Antibody Fv design against an Acidobacteriota SMI1/KNR4 family protein

Target sequence: MLSDLLENKMNDGSRHFVDLPEVVFFDELYDHTEELDGAQITEFITDGVVGMWLDFEFHEHEFSVTNQFGDYWFFVKDPECPDEILFEIIEHFRQLLD

Starting Fv: VH: EVKLVESEGGLVQPGSSMKFSCTASGFSVNEYLMAWVRQVPGKGLEWVANIRANSDSTDYLDSLKSRFIISRDNAKNILYLQMSSLKSEDTATYYCARYDLKNKTDYWGQGTTLTVSS VL: DIVMTQSQKFMSTSVGDRVSVTCKASQNIKPFLAWYQQKPGQSPKALIYSATNRYSGVPDRFTGSGSGTDFTLTINNVQSEDLAYFCQQDKSRMGTFGGGTKLEIK

Modelled complex:
Amino acid sequence: MLSDLLENKMNDGSRHFVDLPEVVFFDELYDHTEELDGAQITEFITDGVVGMWLDFEFHEHEFSVTNQFGDYWFFVKDPECPDEILFEIIEHFRQLLD
Amino acid sequence: EVKLVESEGGLVQPGSSMKFSCTASGFSVNEYLMAWVRQVPGKGLEWVANIRANSDSTDYLDSLKSRFIISRDNAKNILYLQMSSLKSEDTATYYCARYDLKNKTDYWGQGTTLTVSS
Amino acid sequence: DIVMTQSQKFMSTSVGDRVSVTCKASQNIKPFLAWYQQKPGQSPKALIYSATNRYSGVPDRFTGSGSGTDFTLTINNVQSEDLAYFCQQDKSRMGTFGGGTKLEIK
């Protein structure tokens, strides 16, 4: 279904695996993360205006989301995280696009 | 070391224009979200405007959109706030600010005072 | 608009005390709440994010609590330079601040 996974390894060893359009403000992203069954938000920080960073755990993997260039950028700490788990996240968050 | 230094403030009359600059050192203004915040004497704080990293995307306090413009000069490493049609309610101390969300820190200039008075 | 109310504008205390600064939101903001500190003659500085988490370098004598509409910043071992504290909602774009609480330290 989703053939466009990124495999970009970042300087801290994490994998940038997808960008989704920033069509909602980060409060809706936060709420939608809470609706992902099995996910637990572990960190959320903002600059008080528009910038955000969100960490969550899902299936014992650590994920991060930040907003840049009109997109939400998704990262997984372990670049060897199974693609099946990444696709669950992508399908869940694509619901924000309608 | 990260530093932010606002240009000198001033006393101006209503209807005037003024431009503040914020000179940055120790980082590139293009790499971080930059913002202007103001503090009315004896009252609260409010965000004025921001400009996103690596982009020209900006946001403003709704009441200021038509009169205030945030911009930056990446070559000079300077953030600007252009203010026009100034009113007495614009009297405040103005701060430039930068966040580093990954490292959970914030940096502020020392503040510069604008007084708009007849 | 989300209105942030700090009903206590001034609080008397002494060095070494424990004080609690309160903040009330006009609607449910979940944990989208930050606290800022301002020391005499200085710019504001971020202290707490997401209601309970400390920014880098913030001492553990500062503790944030609450969710929904009622939030508290607890300050243990008050120090002579502890001056003013502001809450801020970051549930909406261009988050709004409370009016602030100043500590009057004896």

The site centred on a target strand, Glu43 to Thr46, and the following loop, Asp47 to Gly51. Nearby lay a helical face carrying Asp27, Tyr30, Asp31 and Glu34, so the surface mixed acidic groups, hydrophobic side chains and accessible backbone. H: and L: mark the antibody's heavy and light chains, each numbered sequentially, and unprefixed residues belong to the target. All structures and binding effects here were predicted by computation, and none was measured in a laboratory.

The first candidate changed H:Leu101 to His and L:Tyr55 to Phe. The leucine, in CDR-H3, lay against Ile45, Thr46, Asp47, Gly51 and Met52, while the CDR-L2 tyrosine touched Ile45 and hydrogen-bonded to the Thr46 backbone. The predicted call was reduced binding, so the starting Fv remained the working design. No reliable binding arrangement emerged, though polar histidine may have suited the leucine's partly hydrophobic patch poorly.

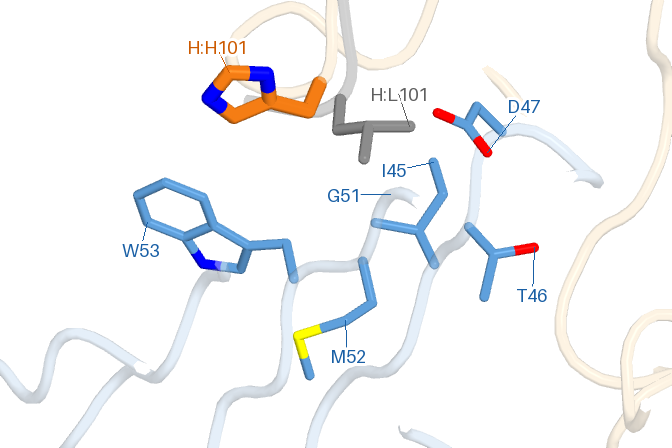
H:Leu101 to His overlaid on the earlier pose near Ile45 and Met52, with the old side chain gray, the new one orange and target residues blue. Dashes in these pictures mark polar contacts in a single prediction; a bond that most other predictions lack is treated as absent in the text.

In CDR-L3, a candidate changed L:Lys91 to Ser, L:Arg93 to Trp and L:Gly95 to Met. The lysine formed a salt bridge with Asp27, the arginine rested on Phe25 and Val50, and the glycine shared a backbone hydrogen bond with Gly48. This was a predicted regression from the working design. The complex was uncertain, but lost charge pairing and crowding at the glycine were plausible causes.

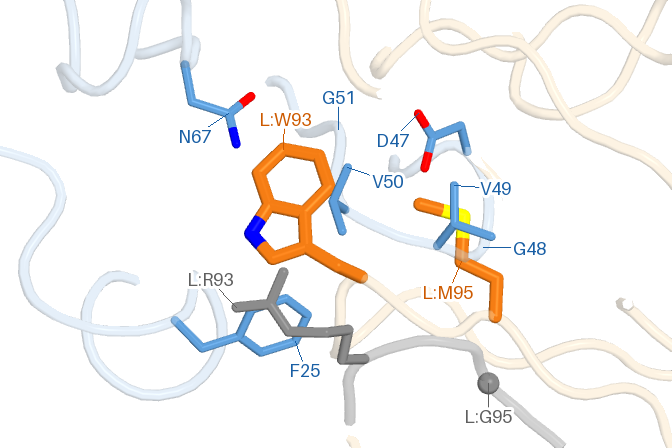
L:Arg93 to Trp and L:Gly95 to Met overlaid on the earlier pose near Phe25, Gly48 and Val50.

Next came H:Leu101 to Tyr, on the Ile45 and Met52 patch, and L:Arg93 to Met, beside Phe25 and Val50. In the model, the pair seemed to disfavor complex formation. The Fv could not be placed confidently; tyrosine's rigid ring perhaps fitted less well than leucine.

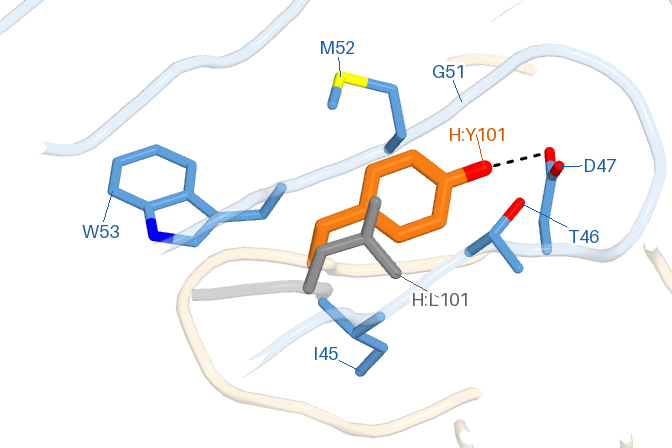
H:Leu101 to Tyr near Ile45, Asp47 and Met52.

Another candidate combined H:Leu101 to Asn and L:Tyr55 to Phe, both at residues touching Ile45, with L:Phe32 to Tyr. That CDR-L1 phenylalanine contacted Asp27, Tyr30 and Phe44. Binding was predicted to weaken, and no dependable structure resulted. Asparagine approaches leucine in size but is polar, so it may have sacrificed hydrophobic packing.

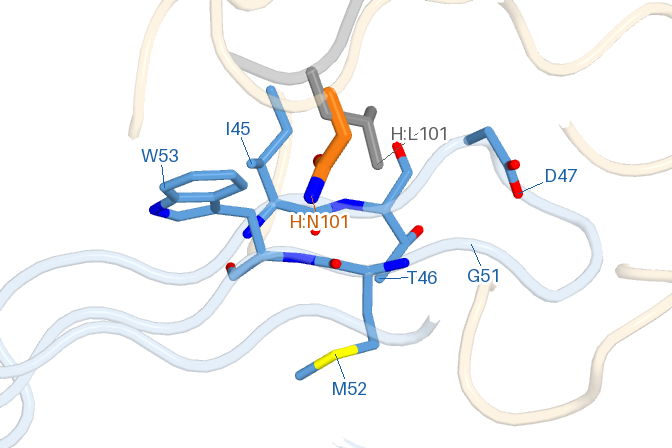
H:Leu101 to Asn overlaid on the earlier pose near Ile45 and Met52.

H:Tyr99 to Arg, L:Lys91 to Leu and L:Arg93 to Ile were tried together. The old residues had, respectively, leaned on Asp47, paired with Asp27, and covered Phe25 and Val50. The computed result was a step back. With the geometry unresolved, one possibility was that an arginine near Asp47 could not make up for the lost salt bridge.

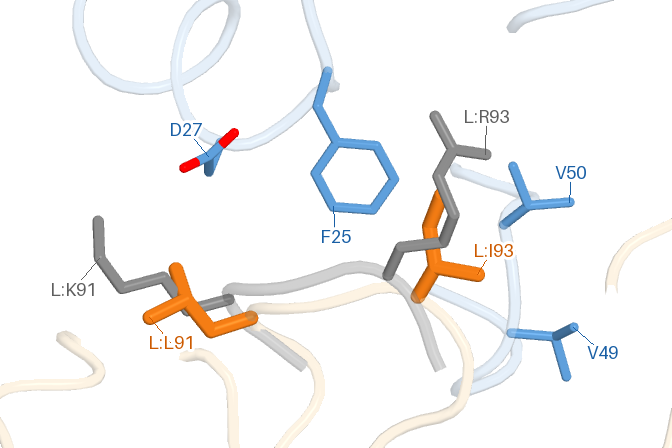
L:Arg93 to Ile and L:Lys91 to Leu near Phe25, Asp27 and Val50.

The next candidate changed H:Lys104 to Asn, L:Ser50 to Met and L:Arg93 to Tyr. The lysine lay along Glu43 and Ile45, the serine hydrogen-bonded to the Phe44 backbone, and the arginine met Phe25 and Val50. Complex formation was predicted to be less favorable. New contacts could not be assigned, but methionine lacks serine's hydroxyl, which may have loosened the hold on the strand.

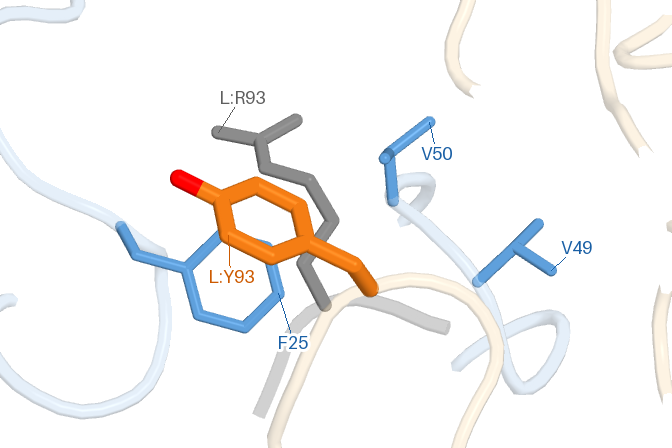
L:Arg93 to Tyr overlaid on the earlier pose near Phe25, Val49 and Val50.

L:Pro31 to Ile was then paired with L:Tyr55 to Phe. The CDR-L1 proline rested on Tyr30, and the tyrosine engaged Ile45 and the Thr46 backbone. The predicted call was enhanced binding, and this became the working design. L:Ile31 still touched Tyr30, while L:Phe55 kept Ile45 but lost the hydrogen bond. That bond was apparently dispensable, although the contacts did not explain the gain or show which change supplied it.

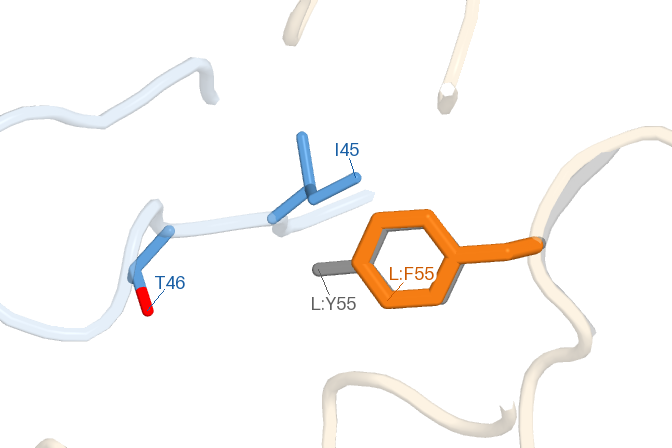
L:Tyr55 to Phe beside Ile45 and Thr46.

From there, a candidate changed H:Ala53 to Met and L:Gln88 to Met. The CDR-H2 alanine only grazed Phe69, whereas the glutamine hydrogen-bonded to the Gly48 backbone. The prediction was a large regression, with no trustworthy complex. Losing the amide that held the loop may have mattered, as may the added bulk at H:53.

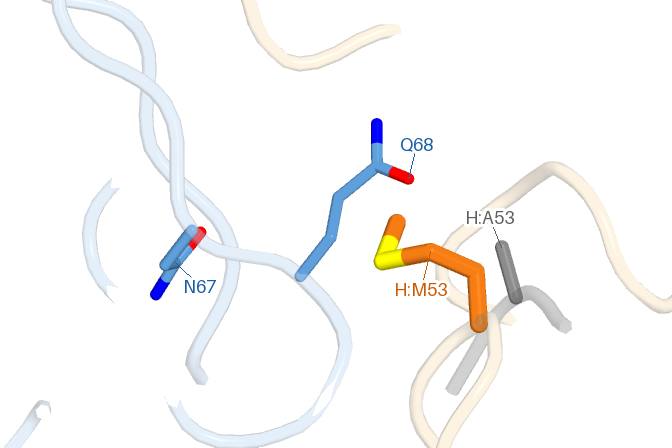
H:Ala53 to Met overlaid on the earlier pose near Asn67 and Gln68.

H:Asn50 to Ile, L:Ile31 to Val and L:Gly95 to Tyr followed. The original residues touched Val49, Tyr30 and the Gly48 backbone, respectively. The modelled combination seemed to strongly disfavor complex formation. Its placement was uncertain, but tyrosine, like methionine earlier, may have been too large where glycine allowed two backbones to meet.

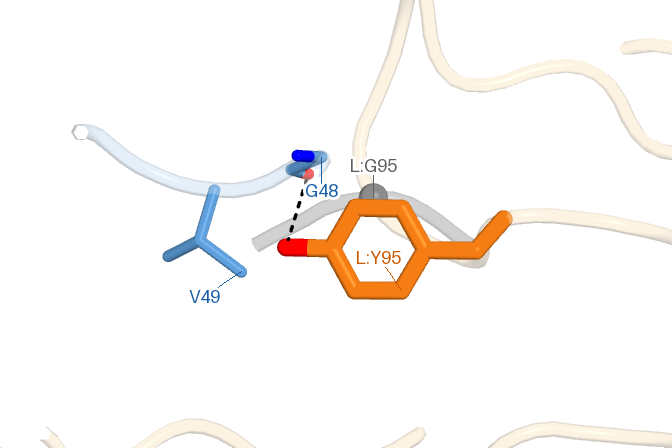
L:Gly95 to Tyr near Gly48 and Val49.

Another candidate changed H:Tyr99 to Phe, L:Ile31 to Pro and L:Ser92 to Asn. The tyrosine contacted Asp47, the isoleucine contacted Tyr30, and the serine brushed Phe25 and Val49. Predicted binding fell. No firm structure was available, and the old contacts offered no clear explanation.

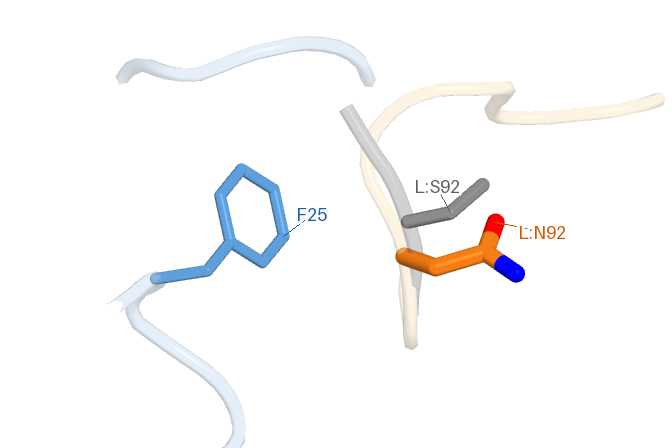
L:Ser92 to Asn near Phe25.

H:Arg52 to Lys was combined with H:Tyr99 to Phe. The CDR-H2 arginine formed a salt bridge with Glu22 and lay on Val50, while the tyrosine met Asp47. This was computed to be a large step back, without a credible arrangement of the partners. Both swaps were conservative, but lysine lacks arginine's reach and flat, multi-donor tip, and phenylalanine offers no hydroxyl near an acidic residue. Either difference could have counted.

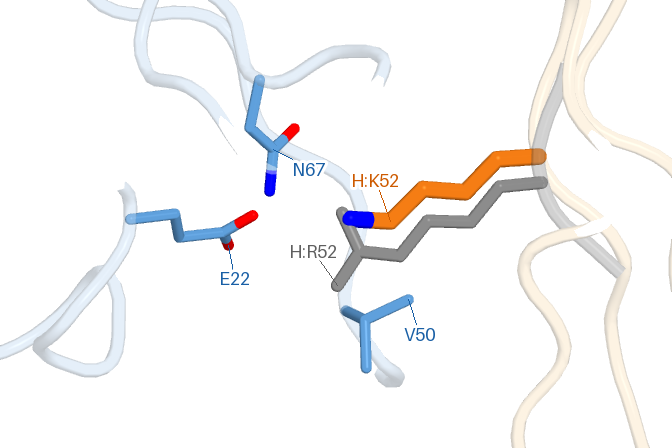
H:Arg52 to Lys near Glu22, Val50 and Asn67.

Next were H:Tyr99 to Phe, beside Asp47, H:Leu101 to Arg, on the Ile45 and Met52 patch, and L:Asp90 to Glu. The aspartate hydrogen-bonded to Thr46 and touched Gly48. The set was predicted to disfavor association, and its contacts remained unresolved. Even on this acidic target, a long cation may have been a poor substitute for compact, nonpolar leucine.

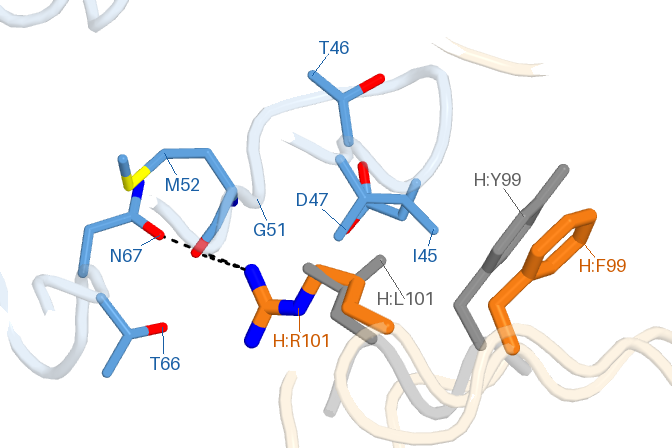
H:Leu101 to Arg and H:Tyr99 to Phe near Ile45, Asp47 and Met52.

A further candidate changed H:Leu33 to Tyr, H:Leu101 to Ser and L:Ser92 to Gly. The CDR-H1 leucine contacted Asp47 and Val49, H:Leu101 spanned the strand and loop, and the serine made slight contact with Phe25 and Val49. The predicted call was sharply reduced binding. No convincing complex formed in the model; serine probably left much of the H:101 patch uncovered, and tyrosine may have crowded the loop.

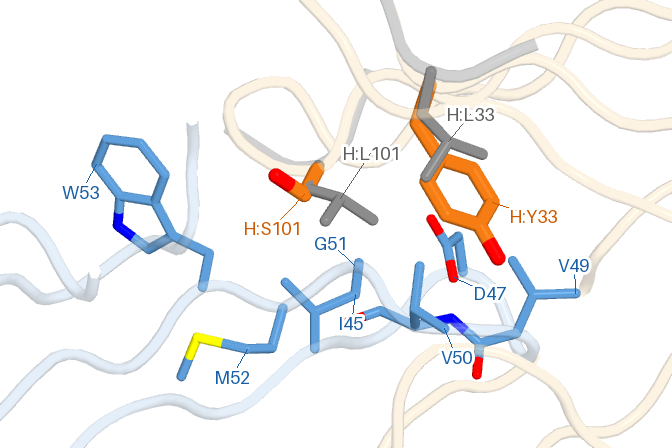
H:Leu101 to Ser and H:Leu33 to Tyr overlaid on the earlier pose near Ile45, Asp47, Val49 and Met52.

H:Leu33 to His was tried with L:Ile31 to Pro, replacing residues that touched Asp47 and Val49, and Tyr30, respectively. This was a predicted improvement and became the working design. L:Pro31 kept the Tyr30 contact. H:His33 now lay against Val50, Gly51 and Asn67, hydrogen-bonding to both the backbone and side chain of Asn67. H:Asn50 also gained contact with Val50, and H:Asn54 a hydrogen bond to Gln68. Histidine's small ring can both pack and hydrogen-bond, which plausibly helped, though its effect was not isolated.

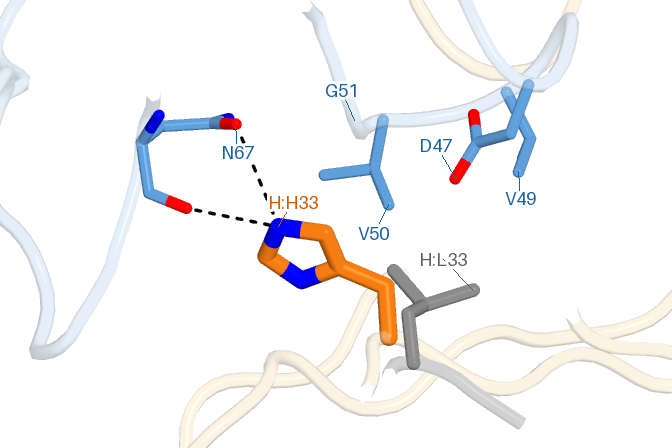
H:Leu33 to His among Val49, Val50, Gly51 and Asn67.

On that background came H:Lys104 to Glu, L:Ser50 to Arg and L:Asp90 to Ser. The lysine touched Ile45, the serine bonded to the Phe44 backbone, and the aspartate engaged Thr46 and Gly48. The predictions strongly disfavored complex formation and gave no reliable geometry. Glutamate may have been repelled by nearby Glu43, and arginine, like methionine, may have been too bulky at L:50.

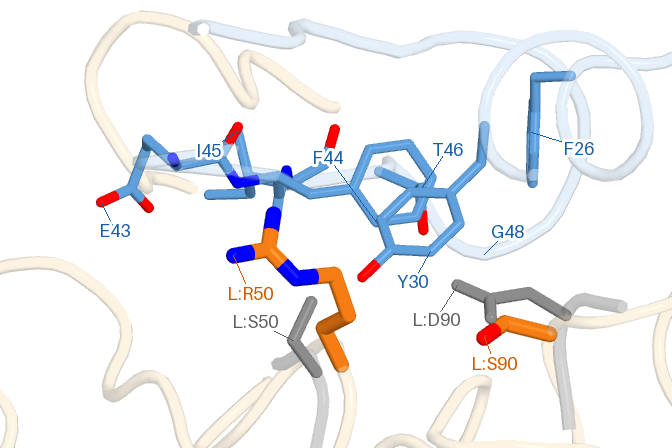
L:Asp90 to Ser and L:Ser50 to Arg overlaid on the earlier pose near Phe44, Thr46 and Gly48.

Another candidate changed L:Pro31 to Ile, L:Asp90 to Gln and L:Arg93 to Ser. The proline rested on Tyr30, the aspartate hydrogen-bonded to Thr46 and touched Gly48, and the arginine now contacted only Phe25. Binding was predicted to strengthen, and all three changes entered the working design. L:Ile31 and L:Ser93 retained their partners, while L:Gln90 bonded to the Thr46 backbone and still touched Gly48. Elsewhere, H:Trp47 lost its hydrogen bond to Gly48. Glutamine may have suited this spot by reaching the backbone without bringing negative charge to an acidic surface, but the three contributions could not be separated.

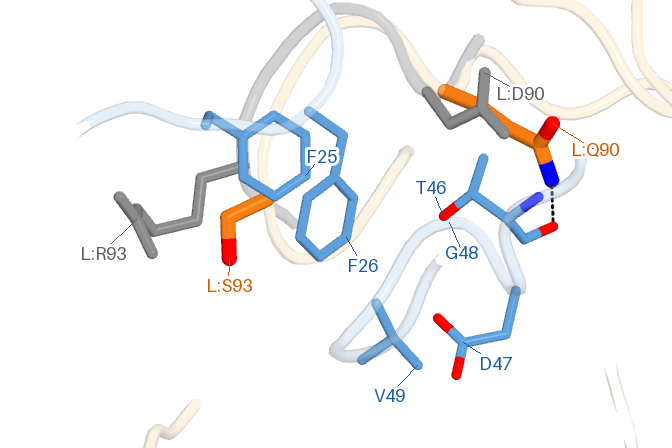
L:Asp90 to Gln and L:Arg93 to Ser near Phe25, Thr46 and Gly48.

That candidate was the best overall, with a confidently modelled interface and far better predicted binding than the start. It carried H:His33, L:Ile31, L:Phe55, L:Gln90 and L:Ser93.

Final Fv: VH: EVKLVESEGGLVQPGSSMKFSCTASGFSVNEYHMAWVRQVPGKGLEWVANIRANSDSTDYLDSLKSRFIISRDNAKNILYLQMSSLKSEDTATYYCARYDLKNKTDYWGQGTTLTVSS VL: DIVMTQSQKFMSTSVGDRVSVTCKASQNIKIFLAWYQQKPGQSPKALIYSATNRFSGVPDRFTGSGSGTDFTLTINNVQSEDLAYFCQQQKSSMGTFGGGTKLEIK

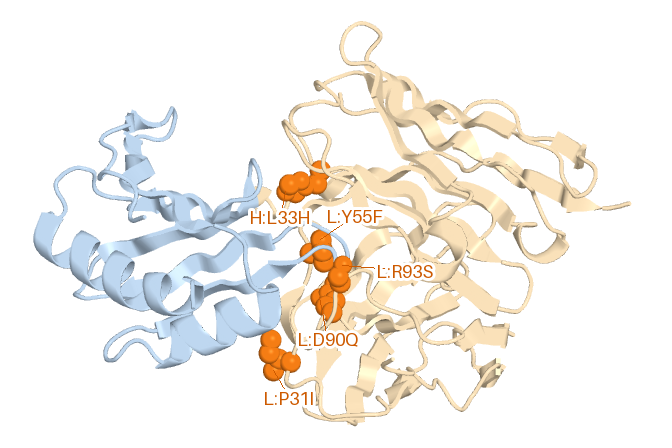
The whole final complex, with the target pale blue, the Fv pale orange and side chains differing from the start as orange spheres.

The predictions favored a close hold on the target's strand and loop. That meant leucine at H:101 against Ile45 and Met52, an aromatic ring at L:55, and backbone hydrogen bonds from L:Ser50 to Phe44, L:Gln90 to Thr46, and L:Gln88 and L:Gly95 to Gly48. Around this core they favored histidine at H:33 for Asn67, tyrosine at H:99 beside Asp47, and hydrophobic packing from L:31 and L:Phe32 on Tyr30. Positive charges met the surrounding acids: H:Arg52 with Glu22, H:Lys102 with Asp12, L:Lys30 with Asp31 and Glu34, and L:Lys91 with Asp27.

The predictions argued against polar or aromatic replacements at H:101, bulk at L:50 or L:95, large hydrophobic groups at L:93, and giving up L:Gln88, H:Arg52 or L:Lys91. Since every candidate combined several changes, these remained inferences about individual positions.